The target is a DUF2442 domain-containing protein from Synechococcaceae.

Target sequence, possibly a single domain of the protein: MPLQLTALHLLEGTQIQVMFNDGRCAAVDLAPLLNGPVFRELQHPDAFRGCRLDPDLGTVVWPNGADLAPEAIYFQAFRDDPSLTQLFERWGYLPAGSTSATQR

Starting nanobody, numbered sequentially along the chain: QVQLQESGGGLVQPGGSLRLSCAASGTLADIDLIGWYRQAPGKERELVASIDIDGNANYAESVEGRFTISRDNVKNTLYLQMNSLKPEDTAMYYCRDLIRGSWGQGTQVTVSS

All structures and outcomes here are model-based predictions, and none has been tested experimentally.

Problem: The first candidate carries L98I in CDR3. Binder L98 packs against target G92 and Y93, and its backbone hydrogen-bonds to Y93. Is this candidate predicted to retain less affinity than the reference, the best design so far and here the starting nanobody?

Solution: Yes, it retains less, and it cannot be placed confidently on the target. Isoleucine branches closer to the backbone than leucine, which may spoil the fit.

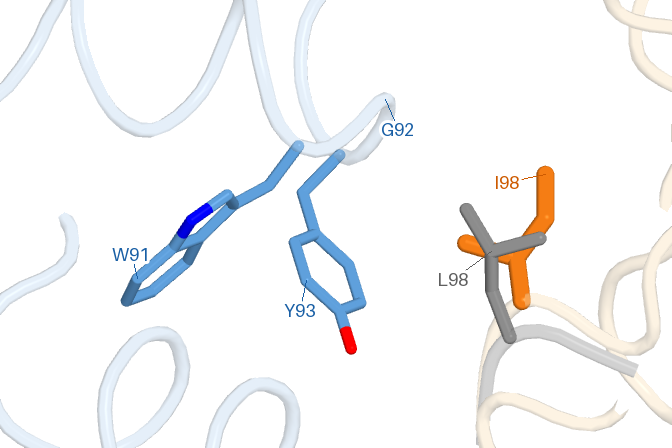
L98I near target W91, G92 and Y93, with the old side chain gray, the new one orange and target residues blue. These views use one predicted model apiece and draw its polar contacts as dashes; some don't hold up in repeat predictions, and the text doesn't count them.

Problem: Binder S50, in CDR2, hydrogen-bonds to the backbone of target G92. Would S50T tighten or loosen the predicted grip?

Solution: Tighten it, so S50T joins the reference. T50 packs against G92 in place of the hydrogen bond, while binder L47 loses contact with target W91. The added methyl probably suits the exposed surface of a glycine.

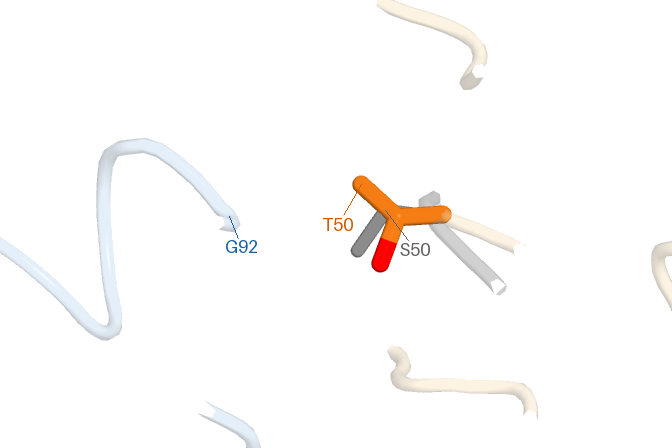
S50T beside target G92.

Problem: Binder D32, in CDR1, hydrogen-bonds to target N35. What is the predicted net effect of D32N on binding?

Solution: A net loss. N32 only grazes N35, perhaps because a neutral amide accepts that hydrogen bond less well than a carboxylate.

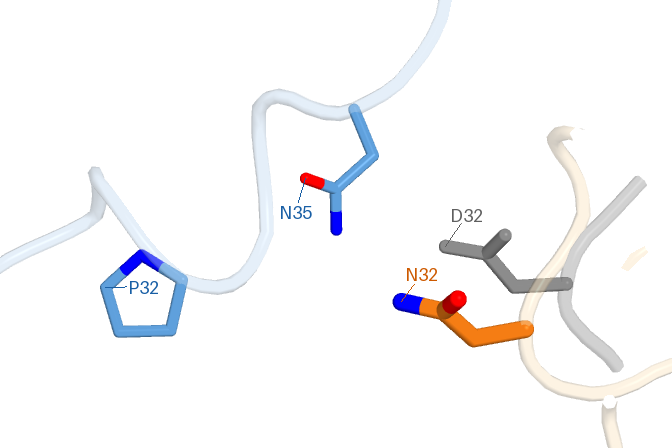
D32N with target P32 and N35.

Problem: Binder R100, in CDR3, rests on target V38 and F39, hydrogen-bonds to the G65 backbone and forms a salt bridge with D67. How does R100L stack up against the reference on predicted binding?

Solution: Behind it. L100 keeps only the F39 contact. Binder L47 regains target W91, but binder D32 loses its bond to target N35, and binder N58 leaves target P95. Leucine apparently replaces some of arginine's nonpolar stem but cannot replace its polar tip.

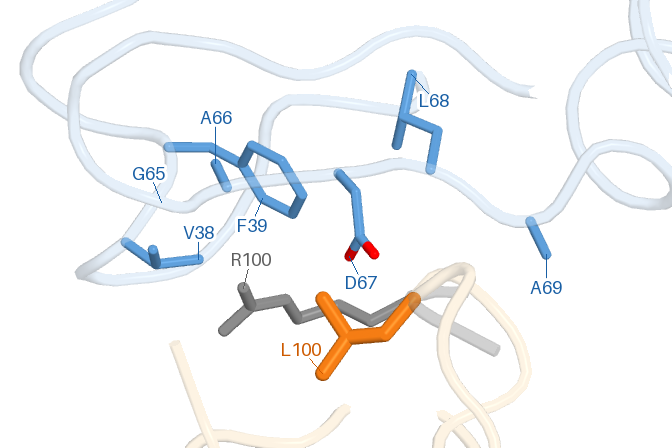
R100L with target V38, F39, G65 and D67.

Problem: Binder R96, in CDR3, forms a salt bridge with E71 on a target helix. Is the R96Q candidate expected to retain less affinity than the reference?

Solution: Yes, it retains less. Q96 makes no lasting contact, probably because glutamine lacks the charge and reach to pair with E71.

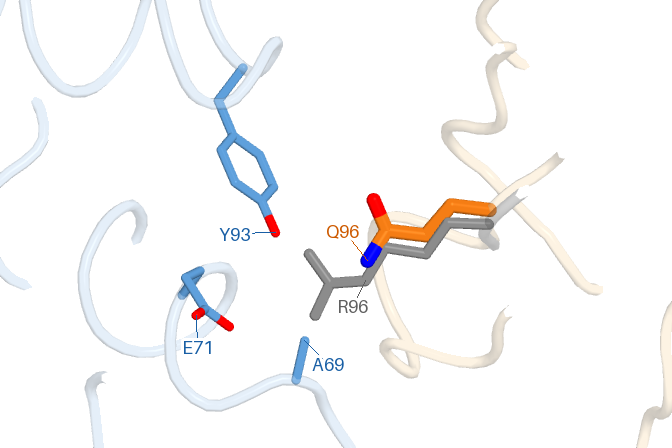
R96Q with target A69, E71 and Y93.

Problem: Binder G101, in CDR3, only brushes target A69 in the reference. Would G101R tighten or loosen the modelled grip?

Solution: Tighten it, and G101R is carried forward. R101 lies against target L57 and P70, and its backbone hydrogen-bonds to D67. The long side chain seems to cover nonpolar surface that glycine leaves unused.

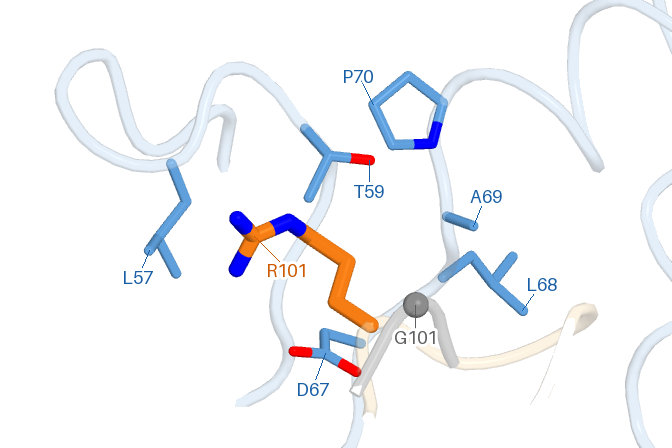
G101R among target L57, T59, D67 and P70.

Problem: Binder N58, in CDR2, packs against target P95 and hydrogen-bonds to the A96 backbone. What net effect is N58W predicted to have?

Solution: A large net loss in binding, with no reliable pose. The indole may be too bulky to sit against this target loop.

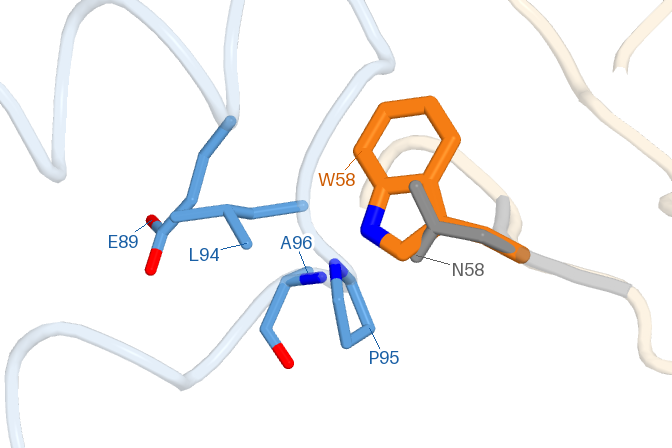
N58W laid onto the earlier design's pose, near target L94, P95 and A96.

Problem: Binder R96 pairs with target E71, and binder R100 now rests on target F39. How does a candidate with both R96N and R100N compare with the reference on predicted binding?

Solution: Far behind it, and the pose shifts. N96 has no stable partner, while N100 keeps F39 and hydrogen-bonds to the backbone of target L33 and N35. Binder I99 gains target A72, but binder Y37, L47 and R101 lose contacts with target W91, G92 and L57, respectively. Losing the salt bridge plausibly contributes, though the two mutations cannot be judged separately.

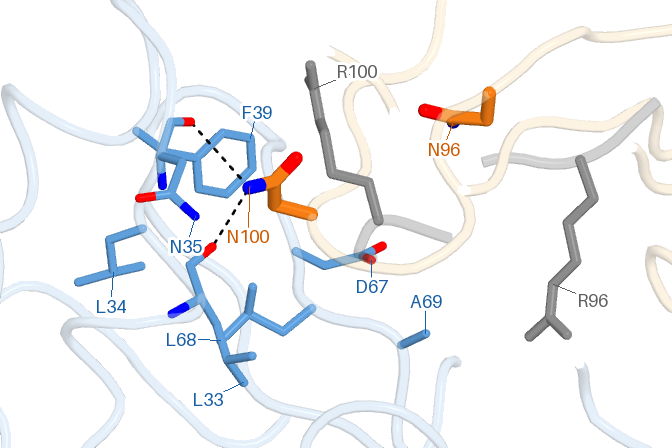
R96N and R100N, with target L33, N35 and F39.

Problem: Binder D30, in CDR1, lies against target G36 and P37. Does the D30Y candidate retain less predicted affinity than the reference?

Solution: No, it retains about the same, and the reference stays. Y30 touches the same two residues, suggesting that neither the charge nor the ring offers a clear advantage.

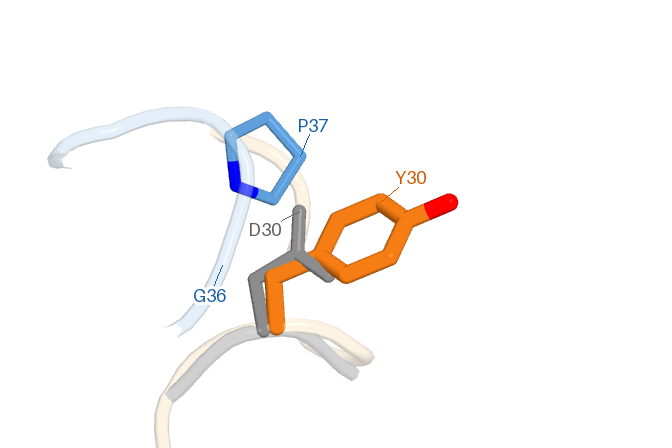
D30Y beside target G36 and P37.

Problem: Binder L33, in CDR1, packs against target Y93. Would L33Y tighten or loosen the predicted grip?

Solution: Loosen it greatly. Y33 makes no consistent contact with the target. Its polar hydroxyl may be hard to accommodate where leucine offers a purely nonpolar surface.

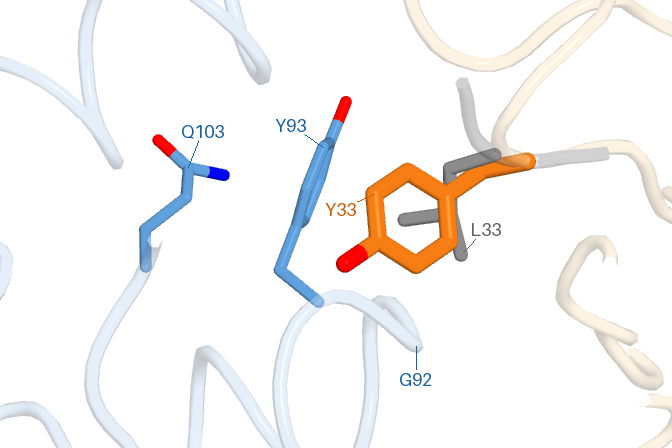
L33Y with target G92, Y93 and Q103.

Problem: Binder L28, in CDR1, has no lasting contact with the target. What is the computed net effect of L28P on binding?

Solution: A net gain, so L28P enters the reference. P28 packs against target V38, although binder D32 and N58 lose their hydrogen bonds to target N35 and A96. Proline may stiffen the loop in a shape that brings its ring against the valine.

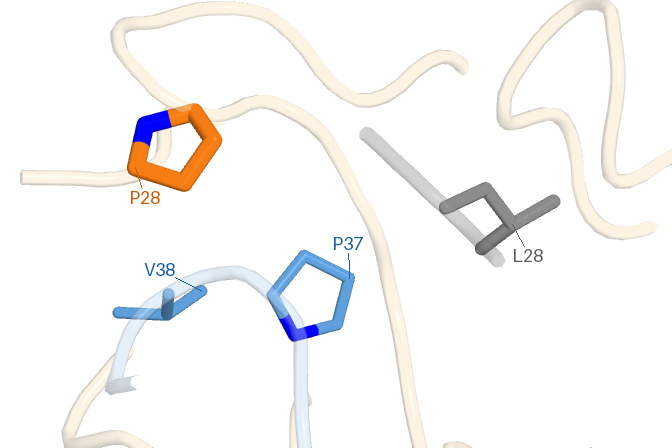
L28P near target P37 and V38, with the old binder laid onto the new pose.

Problem: Binder R96 still forms its salt bridge with target E71. How does R96Y stack up against the reference on predicted binding?

Solution: Far behind it, and its placement on the target is uncertain. Like glutamine and asparagine, tyrosine is uncharged, which supports the inference that this site needs a positive partner for E71.

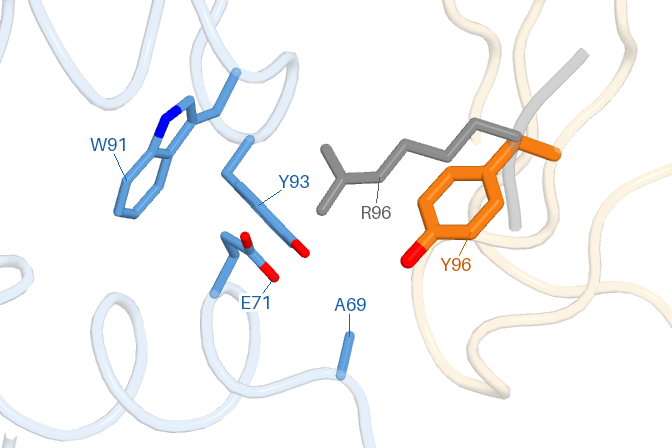
R96Y with target E71, W91 and Y93.

Problem: Binder D30 now touches target P37 alone. Is the D30L candidate predicted to retain less affinity than the reference?

Solution: Yes, far less. L30 has no steady partner, binder A29 takes over target P37, and binder P28 leaves target V38. The loop may have rearranged, but the contacts do not explain why leucine costs so much when tyrosine is tolerated.

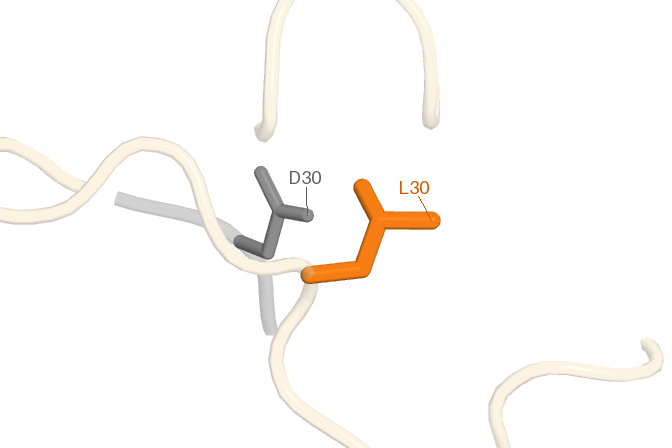
D30L, with the old binder laid onto the new pose and no target residue close enough to draw.

Problem: Binder L33 continues to rest on target Y93. Would L33T tighten or loosen the expected grip?

Solution: Loosen it. T33 holds no stable contact, and binder T50 loses target G92. Threonine is probably too short and polar to cover the Y93 ring.

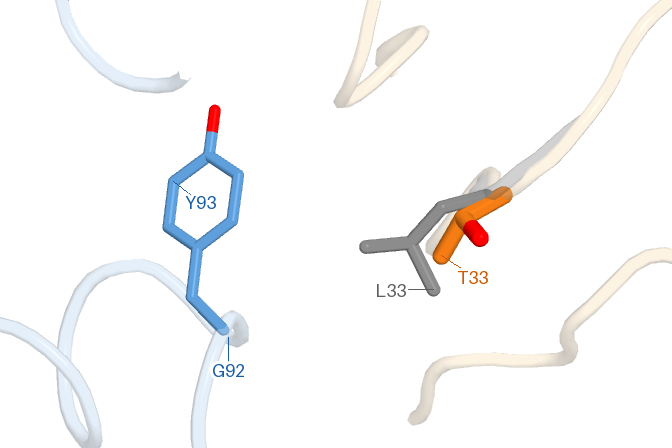
L33T near target G92 and Y93.

Problem: Binder L98 packs against target G92 and Y93, with a backbone hydrogen bond to Y93, while binder I99 bonds backbone to backbone with target A69. What is the predicted net effect of L98M together with I99L?

Solution: A large net loss in binding. Both new residues keep those contacts, and only the packing of binder P28 on target V38 disappears. The contacts leave the size of the loss unexplained, and neither mutation can be singled out.

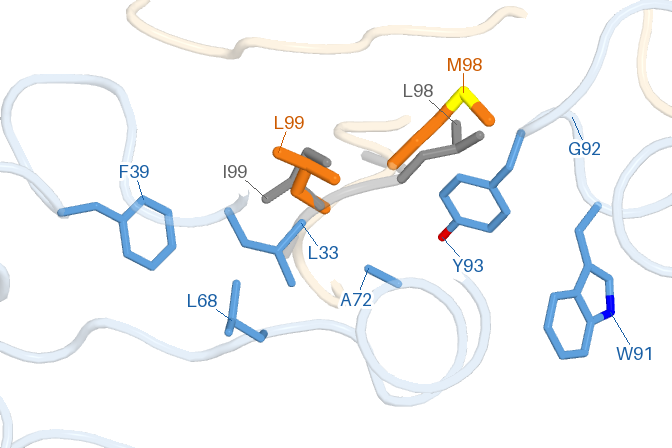
L98M and I99L among target F39, A72, G92 and Y93.

Problem: Binder D30 touches target P37, and binder L33 touches target Y93. How does a candidate combining D30G and L33F stack up against the reference on predicted binding?

Solution: Ahead of it, so both mutations are kept. F33 packs against Y93, while G30 just skims target V38. Binder P28 gains target A66 and binder I53 gains target P37, though binder T50 loses target G92. A ring without a hydroxyl may suit Y93, and glycine may let CDR1 settle, but neither mutation is tested alone.

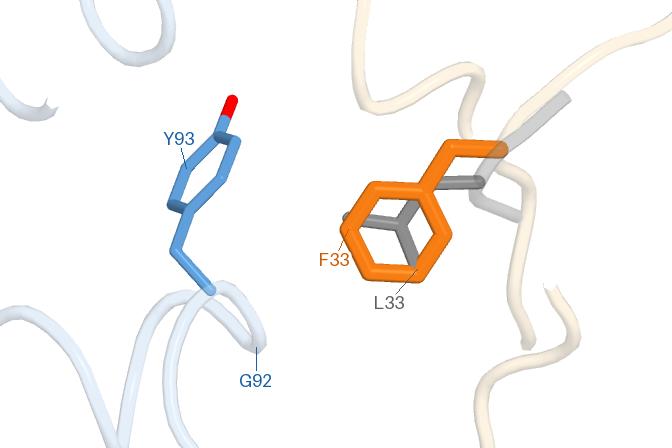
L33F beside target G92 and Y93.

The best design overall carries L28P, D30G, L33F, S50T and G101R. It is predicted to bind far better than the starting nanobody, and its interface is modelled with confidence.

Final sequence: QVQLQESGGGLVQPGGSLRLSCAASGTPAGIDFIGWYRQAPGKERELVATIDIDGNANYAESVEGRFTISRDNVKNTLYLQMNSLKPEDTAMYYCRDLIRRSWGQGTQVTVSS

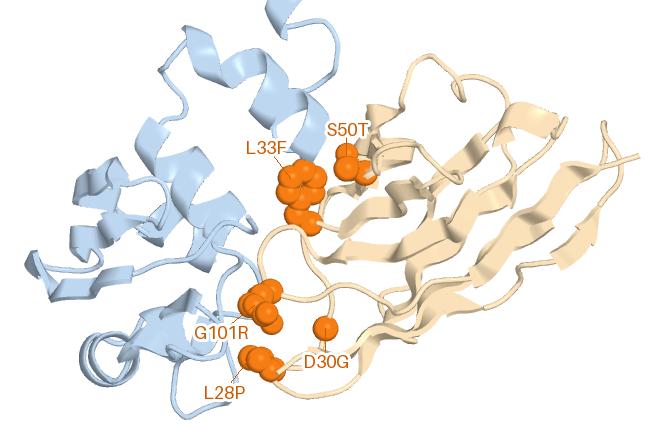
The whole final complex, with the target pale blue, the binder pale orange and side chains that differ from the start as orange spheres.

The predictions favor a binder whose CDR3 combines charge with close packing. Arginine at 96 pairs with target E71 and, in the final design, hydrogen-bonds to Y93 and the W91 backbone. Arginine at 100 covers target V38 and F39, and arginine at 101 reaches target L57, T59 and P70. Between them, binder L98 and I99 pack against the target and make backbone hydrogen bonds to its Y93 and A69.

Around target W91 to P95, the predictions favor a hydroxyl-free, nonpolar side chain at binder position 33, threonine at 50 and asparagine at 58, supported by framework Y37 and L47. In CDR1, they favor proline at 28 against target V38 and aspartate at 32. Position 30 accepts tyrosine, and glycine at least alongside F33.

The changes predicted to weaken binding, and so best avoided, are uncharged residues at binder position 96, leucine at 100 or 30, tyrosine or threonine at 33, asparagine at 32 and tryptophan at 58. Even conservative swaps in CDR3, namely L98I or L98M with I99L, are disfavored.